# Design review: a nanobody against a BppU N-terminal domain-containing protein

The starting design is a 122-residue nanobody that sits across the strands and an adjoining loop of a BppU N-terminal domain-containing protein from Pseudomonadota. All structures and outcomes here are computed predictions, with no affinity measurements behind them.

Target sequence: MAVTVKSAENFSIDQGADFSRTLTVTTDGTTAYDISGLTLQAQMRKSYASTAATTFTCTIVSGTAGTYKLELTDVVTAALDGDTRYVYDVELILADSTIEKVHHGIITVNAEATKI

Starting nanobody: QVQLVESGGGLVQAGGSLRLSCAASGSISSFDAIGWYRQAPGKQRELVAVIFYSDLTDYADSVEGRSTISSDNAKNTVYLQLSSLKPEDTAVYYCNAVNRGHLTTGTVYEYWGQGTQVTVSS

A model of the two together, with the target as the first chain:
């Protein structure tokens, strides 16, 4: 009874840099789902079993186009473990309070060679 | 509630191959991730390979290029093919399955098998 499709999106985050990625919620991989007025939640963690997590800021870009941003500040990305792979999920809370997972994937965090 | 049963371990000479199987008592497509960990004597358990419900895979650097994880949803089984085996691959190999639930309020369900011994002789 899901109304959206869960999409796989891999990306990289450069440690110590601001991160922003625009994503689209769809019903079938191509048809935008209207997310106007809805809530998105997203976290990344070292494994699905891990209790430690980093939370993204989610911002709707165009509700009718189904577009939103995942964002982390440079302070947050500086605290991530470099040269490490994380998993992430994005959840959409529907108007009837049903929760759908709309995106997931693997995040590679690139370490800065001269940081500290 | 979900049981995972590993098989396919054994004694093999260096350079050989093994296929490990993890049979689940329920649908494997309902898990967020299913993977293989291993633990050698005196060492911490380490990730070997994982397959996600979307068929994305990830591998530890130590086995990348000589291992393949795959799934057969009809048989509720996940496989780990190991080739070019080295004595340092000797360990107990454990199947692991995870369902994360909701990000902030959900219950994590994590299941482990009992393990299968792989011994690689030089």
């Amino acid at each position: 009874m899901a109304v959206t499709v869960k999409s796989a999106e891999n990306f990289s985050i450069d440690q110590g840099a601001d991160f922003s990625r625009t994503l689209t919620v769809t019903t079938d991989g191509t048809t935008a789902y209207d997310i106007s007025g809805l809530t998105l939640q997203a976290q990344m963690r070292k494994s699905y079993a891990s209790t430690a997590a980093t939370t993204f800021t989610c911002t709707i870009v165009s509700g009718t186009a189904g577009t939103y941003k995942l964002e982390l500040t440079d302070v947050v990305t500086a605290a991530l473990d470099g040269d490490t792979r994380y998993v992430y999920d994005v959840e959409l809370i529907l108007a009837d309070s049903t929760i759908e997972k709309v995106h997931h994937g693997i995040i590679t965090v690139n370490a800065e060679a001269t940081k500290i | 509630q979900v049981q995972l049963v590993e098989s396919g371990g054994g004694l093999v000479q260096a350079g050989g191959s093994l296929r490990l199987s993890c049979a689940a008592s329920g649908s494997i497509s309902s898990f967020d991730a299913i993977g293989w960990y291993r633990q050698a004597p005196g060492k911490q358990r380490e990730l070997v390979a994982v397959i996600f419900y979307s068929d994305l895979t990830d591998y530890a650097d130590s086995v990348e290029g000589r291992s393949t994880i795959s799934s057969d949803n009809a048989k509720n089984t996940v496989y780990l093919q190991l080739s070019s085996l080295k004595p340092e691959d000797t360990a107990v190999y454990y199947c692991n399955a995870v369902n994360r639930g909701h990000l902030t309020t959900g219950t994590v369900y994590e299941y482990w098998g009992q393990g299968t011994q792989v011994t690689v002789s030089s």

Numbering runs sequentially along each chain, without an antibody numbering scheme. The nanobody's CDR2 lies against target K6, R85, V87 and H104 to I106, while CDR3 stretches from target Y48 and A49 toward Q41 and E91. All three CDRs meet target Y48. Substitutions are always in the binder, and each mutant is made from and compared with the baseline, the best design so far.

## CDR3 and the target's Y48 loop

R100S shortens a binder arginine that packs against target R45 and Y48 and hydrogen-bonds to the backbone of Y48 and S50, despite the like charge of R45. The modelled interface deteriorates sharply, and no reliable pose emerges. Serine is probably too short to reach that backbone, a loss that easing the repulsion does not repay.

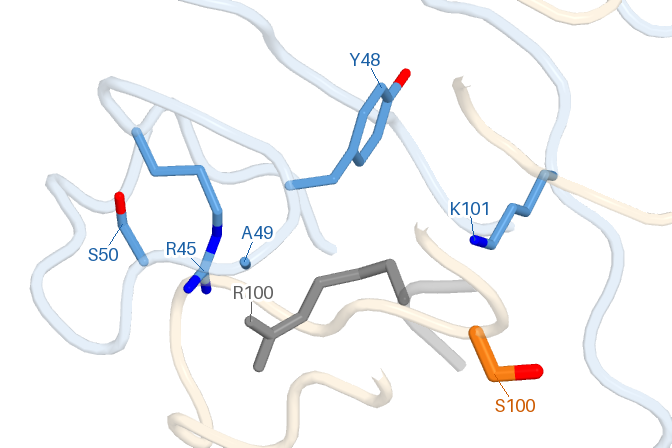
R100S overlaid on the earlier pose near target R45, Y48 and S50, with the old side chain gray, the new one orange and target residues blue. Dashes in these pictures mark polar contacts in a single prediction; the description keeps to bonds found in a majority of the models.

R100F puts an aromatic ring in place of the same arginine beside target R45 and Y48. Again the modelled interface deteriorates severely, leaving the placement uncertain. Phenylalanine offers bulk but no side-chain hydrogen bonds, which suggests that packing alone is insufficient here.

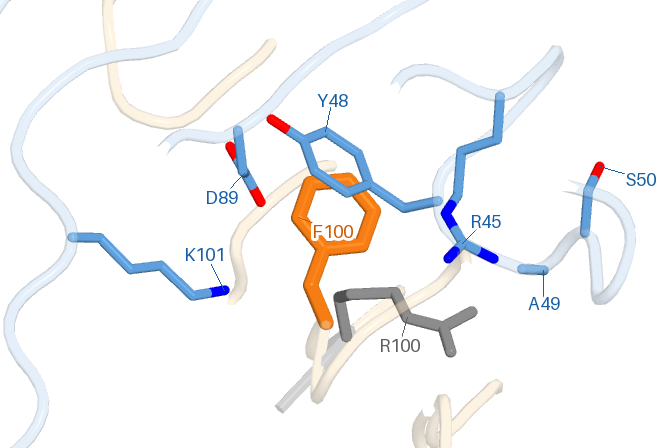
R100F superimposed on the earlier pose, with target R45, Y48, S50 and D89.

## CDR2 and CDR3 on the strands

Y53W+L103I changes both loops. Binder Y53 touches target K6 and hydrogen-bonds to H104, while binder L103 rests on target Q41, A42, D89 and E91. The modelled interface improves, and this mutant becomes the baseline. W53 still lies on K6 and H104 but hydrogen-bonds to target Y48. I103 trades D89 for Q43 and keeps the backbone hydrogen bond to E91, and binder F52 now reaches target H104. The larger ring and the branched side chain may each fit better, but their contributions cannot be separated.

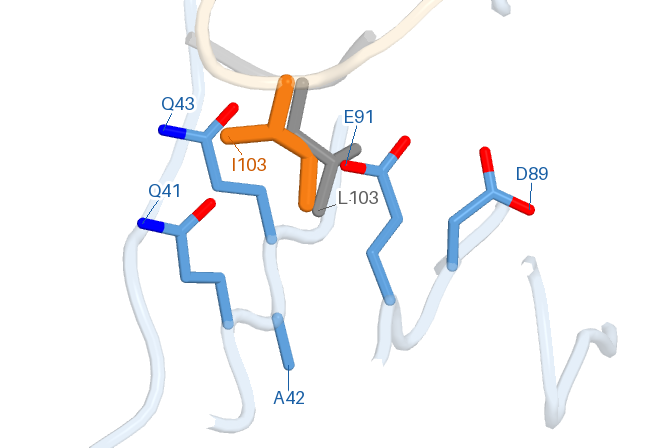
L103I beside target Q41, A42, Q43, D89 and E91.

## Around target Y48

A33I enlarges a CDR1 alanine that, in the baseline, lies against target Y48. A large deterioration of the modelled interface follows, with no dependable pose. There is probably too little room beside the tyrosine for a branched side chain.

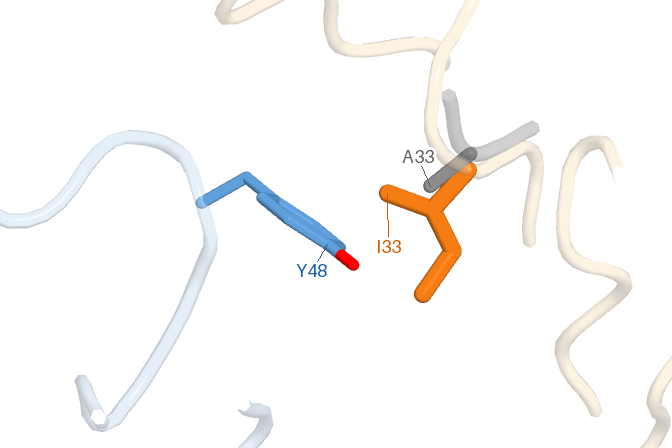
A33I next to target Y48.

R100L replaces the arginine's contacts with target R45, Y48 and S50 with a purely aliphatic side chain. The modelled interface deteriorates greatly, and the nanobody has no clear placement. Like phenylalanine, leucine cannot donate the hydrogen bonds that appear to secure this loop.

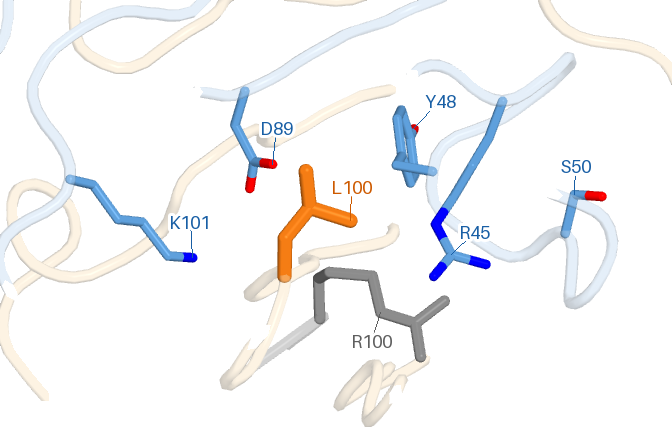
R100L laid onto the earlier pose near target R45, Y48 and S50.

W53M+S54I+V98F alters binder W53, which touches target K6, H104 and Y48; S54, which sits against H104; and V98, which covers Y48 and A49. In this mutant the modelled interface deteriorates heavily, without a trustworthy pose. Losing the indole or crowding Y48 with phenylalanine could explain it, though no single substitution can be blamed.

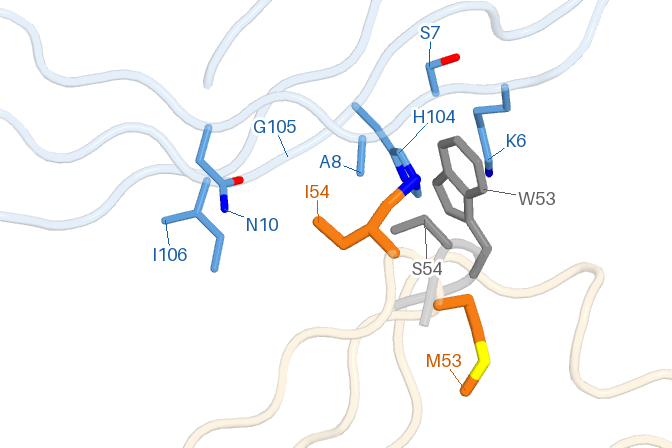
S54I and W53M near target K6, A8 and H104.

## The R85 and E91 flanks

D58G+V108A removes binder D58's salt bridge to target R85 and its packing on I106, and trims V108, which only grazes target Y48 and A49. The modelled interface deteriorates markedly. G58 hardly reaches I106, although A108 and binder E110 settle against A49 and binder I103 gains target D89. The empty space at position 58, or glycine's flexibility, is a plausible cause, but it is not isolated.

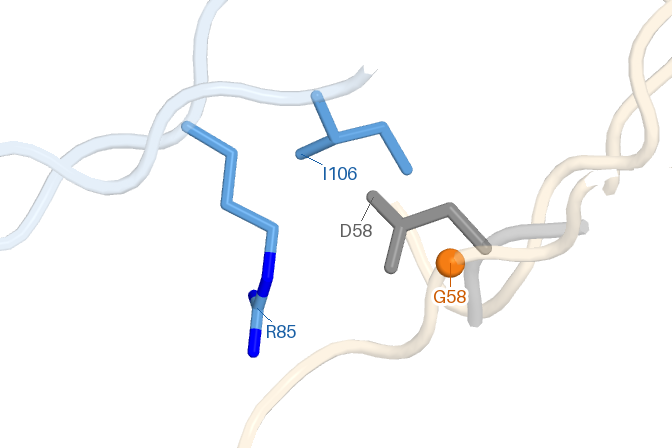
D58G with target R85 and I106.

R100G+H102R+I103R rewrites CDR3, where R100 holds the target's Y48 loop, H102 hydrogen-bonds to target E91 and touches I99, and I103 covers target Q41 to Q43 and E91. Deterioration of the modelled interface is severe, and the pose is unresolved. Losing R100 may be enough to explain this, so the effect of the new arginines is unknown.

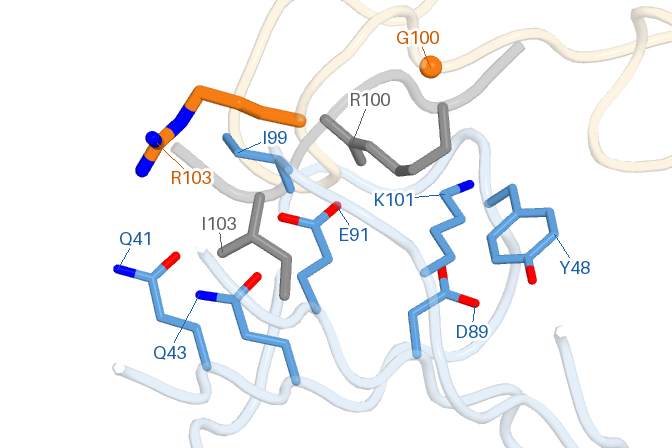
I103R and R100G overlaid on the earlier pose, with target Q41, Q43, Y48 and E91.

L56S+D58Y changes the binder leucine lying on target N10, G105 and I106, along with the aspartate paired with R85. The modelled interface deteriorates steeply, and no convincing pose remains. Serine would leave nonpolar surface around I106 uncovered, a possible cause that this pair alone cannot establish.

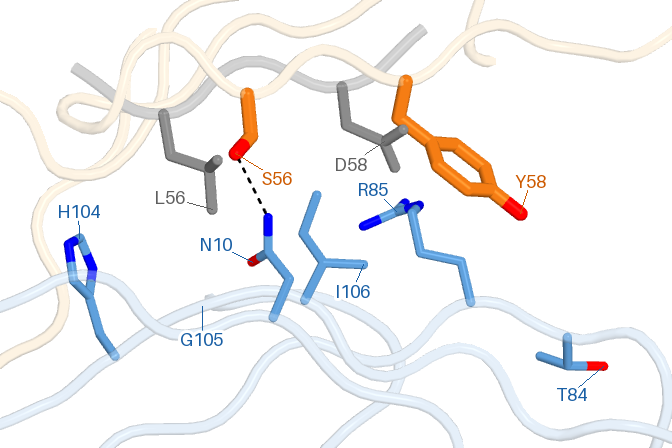
L56S and D58Y near target N10, R85, G105 and I106.

R100W+I103K+E110V replaces the binder arginine at the Y48 loop, the isoleucine over target Q41 to Q43 and E91, and a glutamate that brushes target A49. The modelled interface deteriorates, though it keeps a pose. W100 packs on target R45, Y48 and D89 and hydrogen-bonds to the Y48 backbone, but not to S50. K103 forms salt bridges with D89 and E91, and V110 rests on A49. Binder Y37 and V50 gain contact with Y48 as binder D32 loses it. The indole NH may partly stand in for arginine, but the added contacts bring no net benefit.

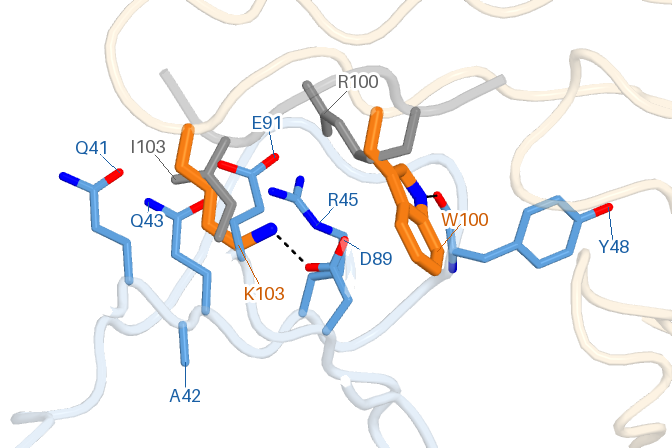
I103K and R100W with target R45, Y48, D89 and E91.

S54N+Y59F+R100Y changes binder S54 beside target H104, Y59, whose backbone hydrogen-bonds to target R85, and R100 at the Y48 loop. Here the modelled interface deteriorates drastically, with no reliable placement. R100Y is the likeliest cause, given the single substitutions there, and tyrosine's hydroxyl may be poorly placed to reach the target backbone.

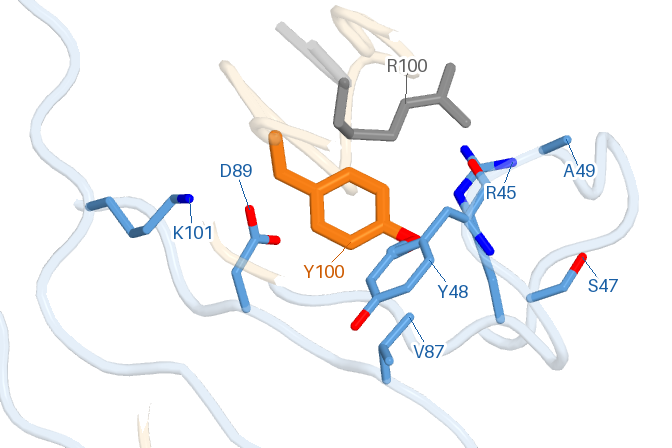
R100Y near target R45, Y48 and D89.

## CDR1 and CDR2 between Y48 and H104

F52Y adds a hydroxyl to the binder ring that sits among target Y48, V87, H104 and I106. The modelled interface improves, and Y52 joins the baseline. It touches the same residues and shows no new hydrogen bond, so the contacts do not explain the gain.

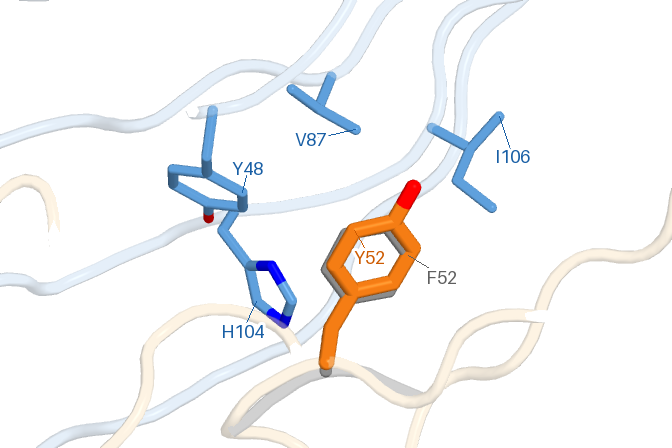
F52Y among target Y48, V87, H104 and I106.

D32S+S54V+T104S changes binder D32, which touches target Y48 and forms a salt bridge with K101; S54, hydrogen-bonded to target H104; and binder T104, which skims target Q41 and E91. The modelled interface improves greatly, and all three substitutions carry forward. S32 keeps Y48 without the salt bridge, V54 has no consistent contact, and binder S104 only grazes target Q41 and I99. Their neighbours adjust: W53 packs against Y48, while target H104 gains a hydrogen bond from binder D55 and packing from L56, and loses Y52. The benefit may come from CDR2 settling differently, but no one substitution can take the credit.

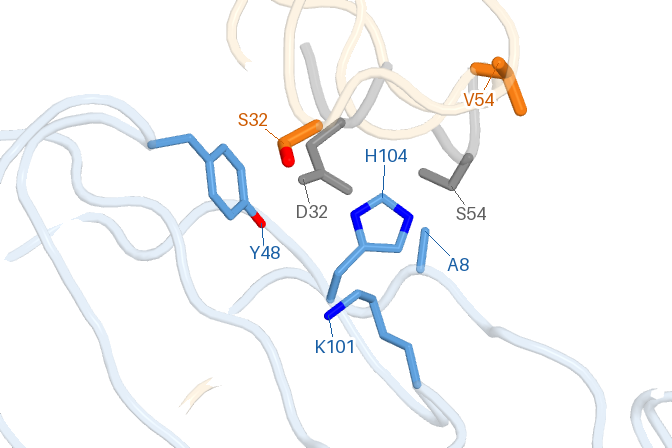
D32S and S54V with target A8, Y48, K101 and H104.

## The target's R85, H104 and I106 patch

L56P+D58N+S104G alters binder L56 on target H104 to I106, D58 on R85 and I106, and the lightly engaged binder S104. The modelled interface deteriorates badly, and the pose shifts. P56 and G104 make no lasting contact, while N58 hydrogen-bonds to target H104. The hydrogen bonds from binder D55 to H104 and from Y59 to R85 disappear. Proline may distort CDR2 as well as removing the leucine's packing.

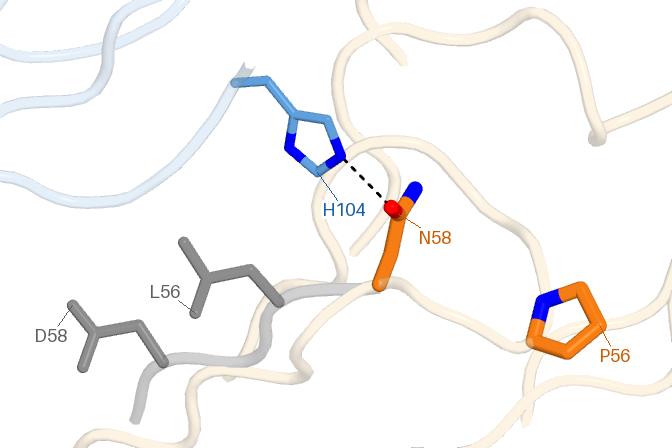
L56P and D58N near target H104, with the old binder laid onto the new pose.

D58Y alone replaces the aspartate that pairs with target R85 and touches I106. The modelled interface is essentially unchanged, and the baseline keeps D58. Y58 hydrogen-bonds to R85 and packs on both residues, although binder Y59 loses its backbone bond to R85. The salt bridge therefore seems replaceable, which points toward L56S as the problem in L56S+D58Y, albeit on an earlier baseline.

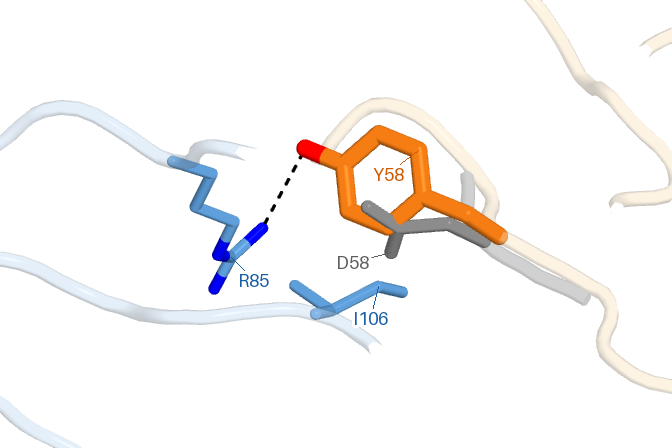
D58Y beside target R85 and I106.

## The CDR1 and CDR2 contacts with Y48 and K6

S32F places a ring where the binder serine rests against target Y48. The modelled interface deteriorates sharply, with no credible pose. Since aspartate and serine both fit here, crowding is the likely reason.

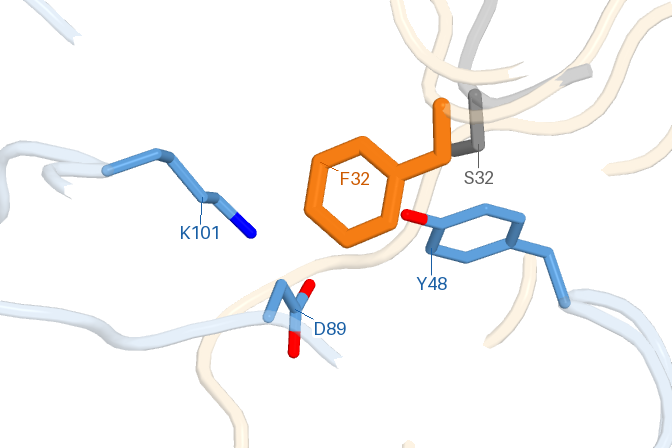
S32F near target Y48, D89 and K101.

W53D+L56E puts acids in place of binder W53, which spans target K6, Y48, K101 and H104, and L56, which covers H104 to I106. The result is a large deterioration of the modelled interface and a shifted pose. D53 forms a salt bridge with K6 and a hydrogen bond with H104, and E56 pairs with R85, hydrogen-bonds to N10 and touches I106. Binder D55, D58 and Y59 lose their contacts with H104, I106 and R85, respectively. Exposed charge pairs probably cannot make up for the lost hydrophobic packing.

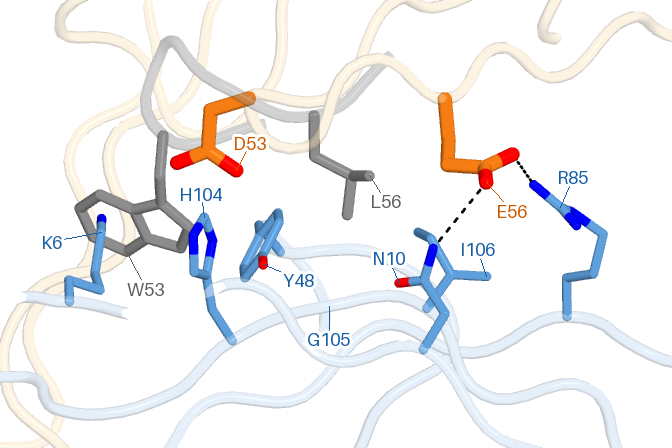
W53D and L56E with target K6, N10, R85, H104 and I106.

## What the target wants

The best design overall carries D32S+F52Y+Y53W+S54V+L103I+T104S. Its modelled interface is confidently placed and greatly improved over the start.

Final nanobody: QVQLVESGGGLVQAGGSLRLSCAASGSISSFSAIGWYRQAPGKQRELVAVIYWVDLTDYADSVEGRSTISSDNAKNTVYLQLSSLKPEDTAVYYCNAVNRGHISTGTVYEYWGQGTQVTVSS

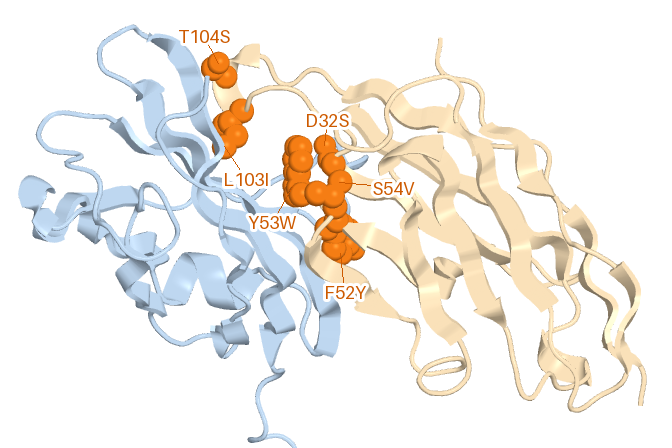
The final complex, with the target pale blue, the binder pale orange and side chains that differ from the start as orange spheres.

The predictions favor a binder that surrounds target Y48 without crowding it: small residues at binder positions 32 and 33, valine at 98, tyrosine at 52 and tryptophan at 53. Arginine at 100 is the best-supported requirement, probably for its reach and its hydrogen bonds to the target's Y48 and S50 backbone, despite nearby R45.

On the strands, they favor leucine at binder position 56 over target H104 to I106, and aspartate or tyrosine at 58 facing R85. Binder D55 meets target K6 and H104, while H102 and an aliphatic residue at 103 hold the region around target E91, though these preferences were not tested singly.

The modelled results argue against bulk at binder positions 32 and 33, replacing R100, and trading the hydrophobic packing at 53 and 56 for charge. Extra salt bridges are no guarantee of better predicted binding on this surface.